Designing a minibinder against a plasmid stabilization protein

A loop phenylalanine, flanked by a second phenylalanine and a glutamine, marks this site on a plasmid stabilization protein from the Bacteroidota/Chlorobiota group. A neighboring helix adds both charged and hydrophobic side chains.

The target sequence is: MKYFKIQINSEAYQDIQEGVDWYNKQRKGLGKEFHLEVKDGFEKLKYLSFFQIRYDQTRCLPLKRFPFMIHYTVDQKKELIIVSAVFNTFRNPDVWKNR

The starting binder, a helical protein of 78 residues, is: SNYKGMSIKEIAEHPKISELFDKIDESFEKLGLEDILEKIFSKILDNLLDAARAGDEKEFEKQIAMLEKILKYLEKQQ

In silico complex, binder last:
Amino acid sequence: MKYFKIQINSEAYQDIQEGVDWYNKQRKGLGKEFHLEVKDGFEKLKYLSFFQIRYDQTRCLPLKRFPFMIHYTVDQKKELIIVSAVFNTFRNPDVWKNR
Amino acid sequence: SNYKGMSIKEIAEHPKISELFDKIDESFEKLGLEDILEKIFSKILDNLLDAARAGDEKEFEKQIAMLEKILKYLEKQQ
Repeated sequence: MKYFKIQINSEAYQDIQEGVDWYNKQRKGLGKEFHLEVKDGFEKLKYLSFFQIRYDQTRCLPLKRFPFMIHYTVDQKKELIIVSAVFNTFRNPDVWKNR
Repeated sequence: SNYKGMSIKEIAEHPKISELFDKIDESFEKLGLEDILEKIFSKILDNLLDAARAGDEKEFEKQIAMLEKILKYLEKQQ
């Protein structure tokens, strides 16, 4: 099964860190669980994007236990996924459209 | 179980699972159904990962059997 490279934009790293910090305040160790789900999402994107290259749009992958989405685009020619945001599902969509 | 603790990489690169995904993708493309394929595969990968983490071999094999059934159905439509 073919897979794509993944690039995490600096703003998305910041989004992840903010989520980790917030969940650690809610319960010890919860930020680590959140981070693991984000990493699992990135690994899934590497293998799923080969099947979805027919779309030229920003896409979202929802997390399972956390109300967050990974926002990404796919560059087919470079076989590259670009992650632009990791946002709470209820966040204003204008924020991630401007990235 | 034989599947316990498999990562997404190990699942996606498993010879049988990889073959099933590739054949299903080819069948969906021929039928013009590629726009729903990501959702199906994303869900099956989640289920396989959850089963591997839980050591639930029965559930893991159930997901593989579901891929086999999907492929058989698609092959009959051609």

All structures and binding effects here are computed, and none has been measured. Each mutant is made from the best binder so far, called the parent, and compared with it.

1. What does F21V do, given that F21 in the binder's second helix rests against target M1? The mutant is predicted to bind far more weakly. No reliable complex emerges, but valine may be too short to reach the target.

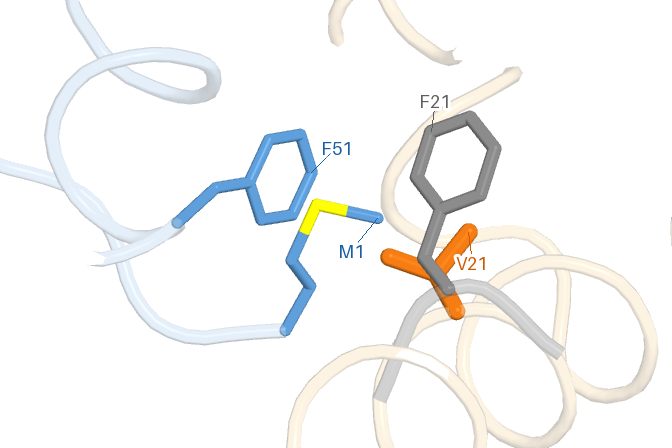
F21V is shown near target M1 and F51, with the old side chain gray, the new one orange and target residues blue. Here and below, any dashes link polar atoms that lie close in one sampled model; some don't hold up in repeat predictions, and the text doesn't count them.

2. How does R53Y fare, where R53 in the third helix forms a salt bridge with target D40? The calculation strongly disfavors it and cannot place the binder with confidence. Losing the positive charge opposite D40 is a likely cause.

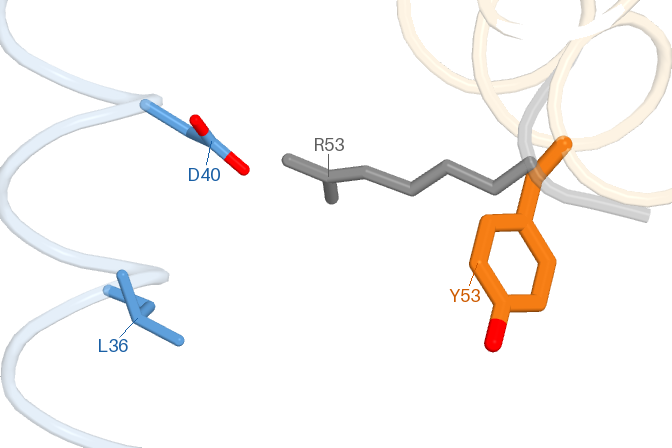
R53Y is shown with target L36 and D40.

3. What follows from D35L, D46Q and R53K? Binder D35 grazes target Y55, while D46 and R53 form salt bridges with target K44 and D40. The predicted effect is strongly negative, with no dependable pose. Glutamine lacks the charge and lysine has less reach than arginine, so both bridges may suffer, though no change is tested alone.

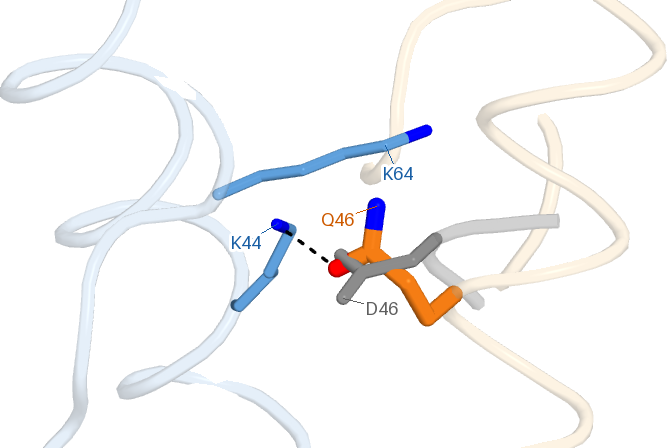
D46Q is shown with target K44 and K64.

4. What about E29P, L37F and E38H? Binder E29 has no stable contact, L37 touches target F51, and E38 touches target Q52, pairs with R59 and hydrogen-bonds to Y72. Predicted binding is about the same, so the parent stays. H38 meets target L48 and F51, while P29 and F37 make no lasting contact. Binder D25 shifts from target F51 to F50, and E13 stops packing against Y47. Gains and losses may cancel.

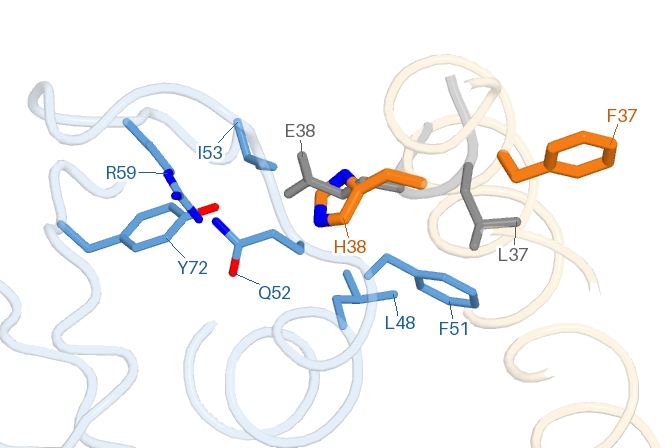
E38H and L37F are shown among target L48, F51, Q52, R59 and Y72.

5. How do I8H and S18L affect binding? I8, in the first helix, lies against target D40, E43 and K44, and S18 hydrogen-bonds to the backbone of target M1. The pair is expected to reduce affinity sharply, and the pose becomes uncertain. Histidine may fit poorly, and leucine cannot supply serine's hydroxyl.

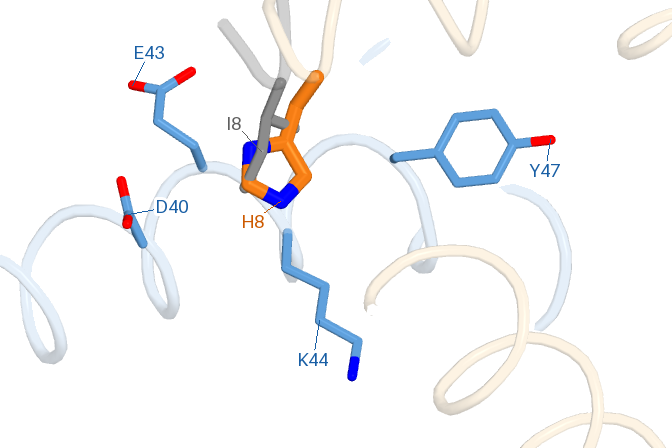
I8H is shown with target D40, E43, K44 and Y47.

6. What happens with E29D and D35M, where E29 has no steady partner and D35 only brushes target Y55? This mutant is predicted to bind far worse and has no reliable pose. The parent's sparse contacts here do not explain the result.

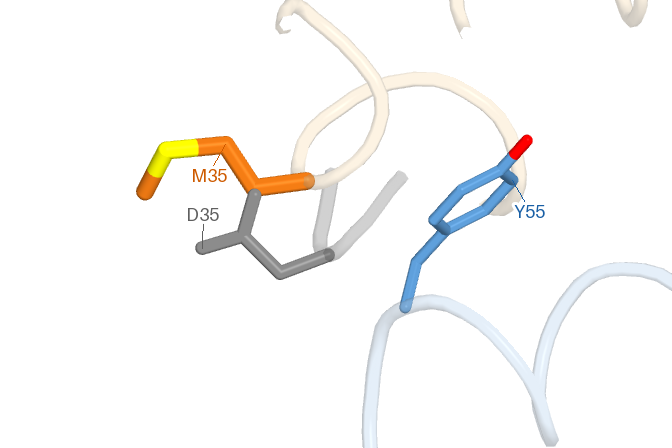
D35M is shown beside target Y55.

7. What do E13K, D46N and L49Q do together? Binder E13 hydrogen-bonds to target Y47, D46 pairs with target K44, and L49 touches target D40. The combination is heavily disfavored by the calculation. With no trustworthy pose, the lost charge opposite K44 is only one possible cause.

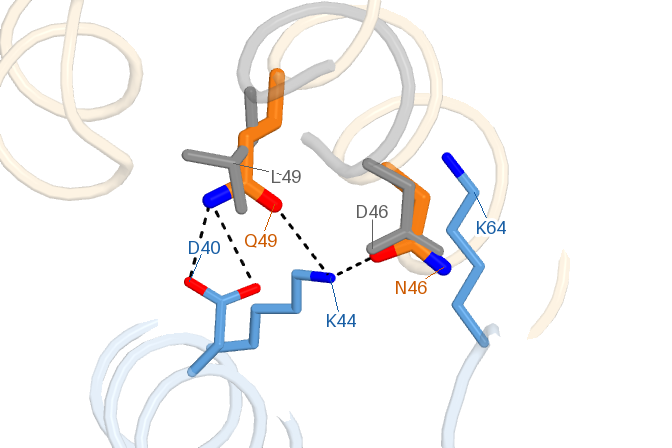
D46N and L49Q are shown with target D40, K44 and K64.

8. How does D25N fare, where D25 in the second helix leans on target F51? It is predicted to bind more tightly and becomes the parent. N25 keeps that contact, and binder A12 now touches target M1. A neutral amide probably suits the aromatic ring better than a negative charge does.

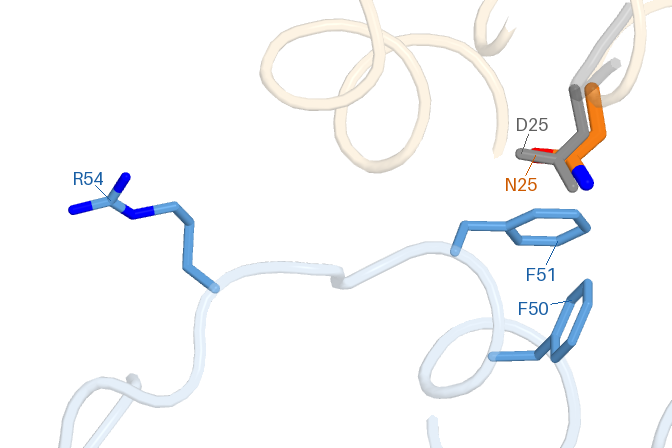
D25N is shown with target F50, F51 and R54.

9. What comes of F21M, D22E and I36L? Binder F21 rests on target M1, D22 grazes it, and I36 has no steady contact. The predicted effect is positive, and all three changes carry forward. M21 meets target F51, E22 brushes M1 and F51, and L36 still lacks a partner. Binder A12 loses target M1, and L37 loses F51. Methionine may offer reach that valine lacks, but its contribution is not isolated.

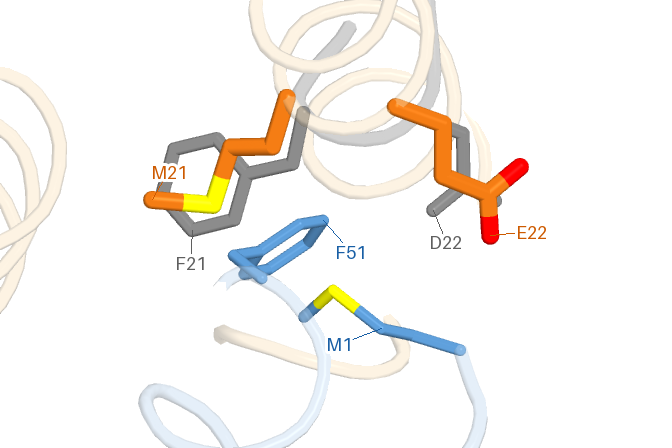
F21M and D22E are shown with target M1 and F51.

10. What does E34V do, where E34 in the third helix lies against target I53? It is expected to reduce affinity. V34 only skims target F51 and I53, suggesting that length matters more here than hydrophobicity.

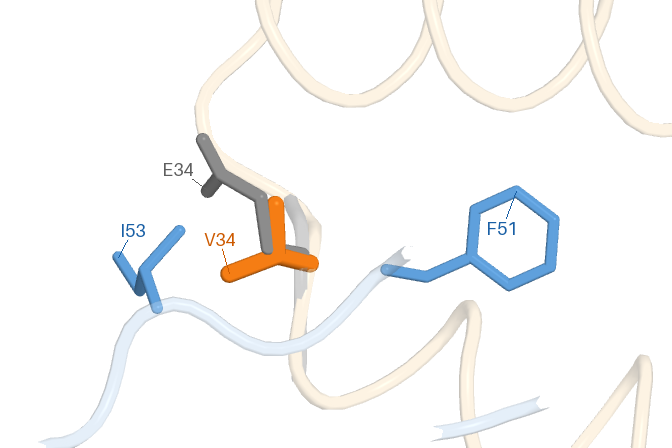
E34V is shown with target F51 and I53.

11. What about N25I and E57N? N25 touches target F51, while E57 in the fourth helix has no stable contact. The pair is expected to enhance affinity and gives the new parent. I25 covers both target F50 and F51, and N57 finds no partner. Binder E22 now packs against target M1 and hydrogen-bonds to its backbone, and L37 regains F51 as M21 loses it. Nonpolar packing across the two rings is a plausible reason, although neither change is tested separately.

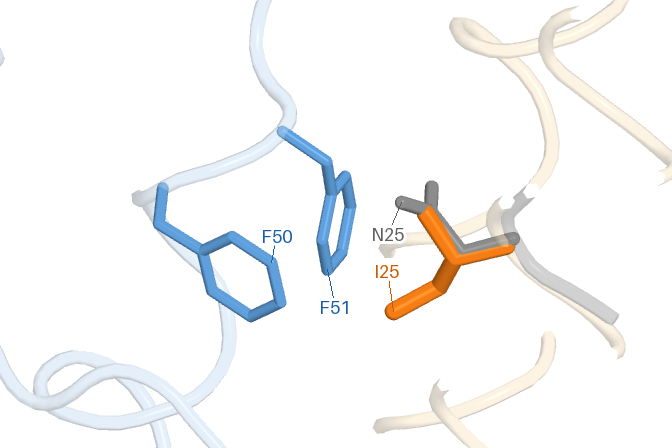
N25I is shown with target F50 and F51.

12. How do L37A and A52S fare, when L37 touches target F51 and A52 has no regular partner? The mutant is predicted to bind much more weakly. A37 still meets F51, but binder L45 loses target L48. The smaller side chain may loosen the hydrophobic patch, or serine may unsettle the helix.

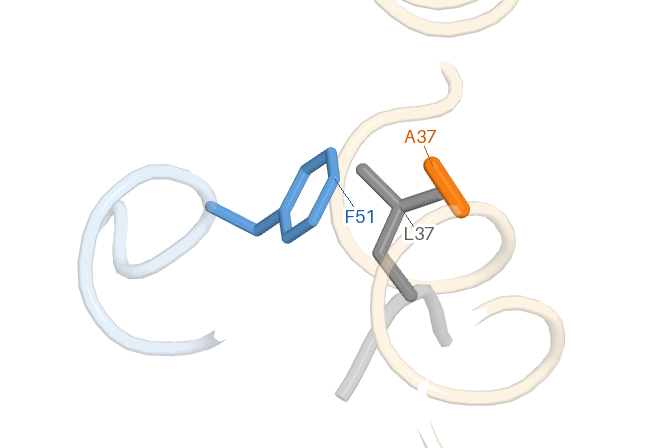
L37A is shown beside target F51.

13. What does E38F do, given that E38 hydrogen-bonds to target Y72? The predicted effect is roughly neutral, and the parent is kept. F38 contacts target L45, L48, F51, Q52 and L61. Elsewhere, binder E34 gains target F51, D35 pairs with R59, and I8 loses D40. The added packing may merely offset the lost hydrogen bond.

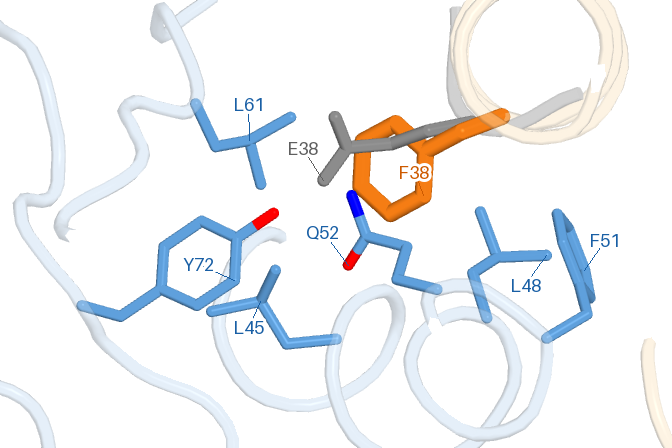
E38F is shown among target L45, L48, F51, Q52, L61 and Y72.

14. What follows from K9V, E22Q and R53K? Binder K9 grazes target Y47, E22 hydrogen-bonds to target M1, and R53 touches target L36 and pairs with D40. The calculation strongly disfavors this set and yields no convincing complex. Every mutant that replaces R53 shares this result, which points toward the arginine without clearing the other changes.

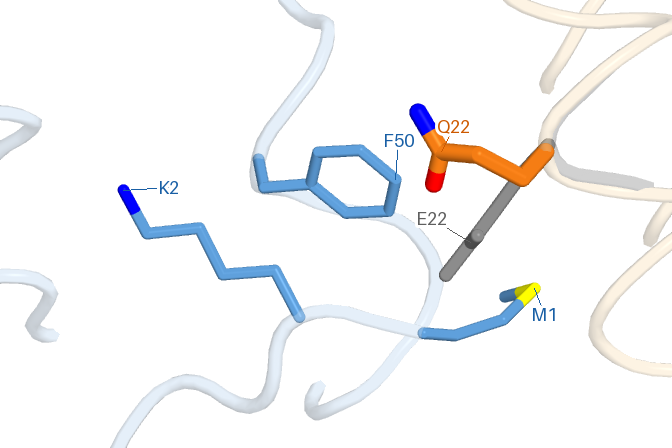
E22Q is laid onto the parent's pose, near target M1, K2 and F50.

15. What happens with K9Y, S42W and D46R? Binder K9 brushes target Y47, while S42 hydrogen-bonds to target K44 and D46 forms a salt bridge with it. The mutant is predicted to bind far worse, and its placement is uncertain. Tryptophan may crowd K44 while arginine repels it.

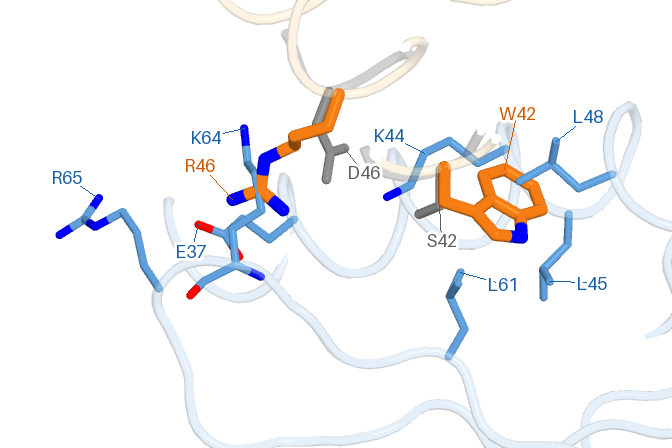
S42W and D46R are laid onto the parent's pose, near target residues including K44, L48 and K64.

16. How do A12V and L37M fare, where A12 rests on target Y47 and L37 on target F51? The predicted effect is strongly negative. Both contacts persist and V12 also reaches target M1, but binder E13 loses its hold on Y47 and I8 loses K44. Valine's bulk may displace the first helix, though L37M could contribute.

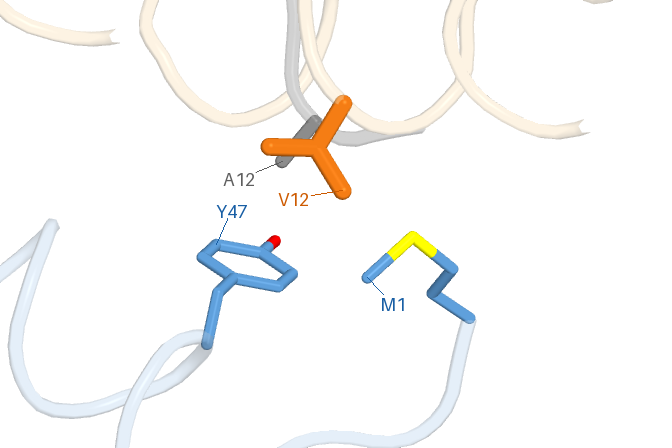
A12V is shown with target M1 and Y47.

The best design is mutant 11, which carries F21M, D22E, D25I, I36L and E57N and is predicted to bind far better than the start.

Its sequence is: SNYKGMSIKEIAEHPKISELMEKIIESFEKLGLEDLLEKIFSKILDNLLDAARAGDNKEFEKQIAMLEKILKYLEKQQ

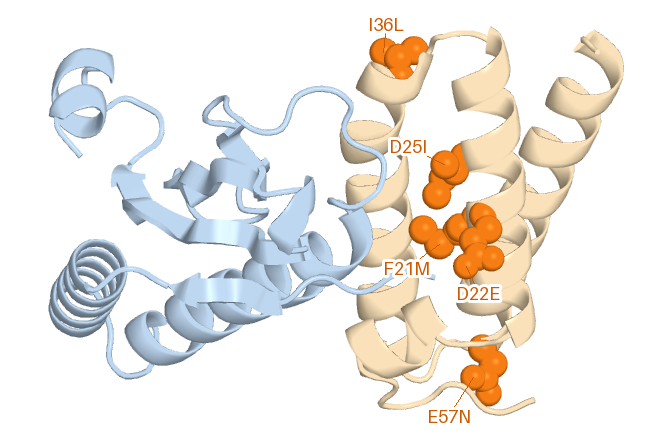
The final complex is shown with the target pale blue, the binder pale orange and the side chains that differ from the start as orange spheres.

The predictions favor a binder that covers target F50, F51 and L48 with hydrophobic side chains, here I25, L37, F41 and L45. Removing the charge at binder position 25 is the only change that improves predicted binding when tested alone. Long side chains appear to suit position 21, near target M1, and position 34, near target I53. Position 38 accepts aromatic residues without a clear gain.

Around that patch, the favored designs pair binder R53 with target D40, D46 and S42 with K44, and D50 with K64. They keep binder I8, a small A12 and E13 against the target helix bearing Y47, while polar S18 and E22 hold the backbone of target M1. The predictions argue against shortening positions 21 and 34 to valine or replacing R53. Less certainly, because the changes come in groups, they also disfavor losing the aspartates at 35 and 46, shrinking L37, or adding bulk at 8, 12 and 42.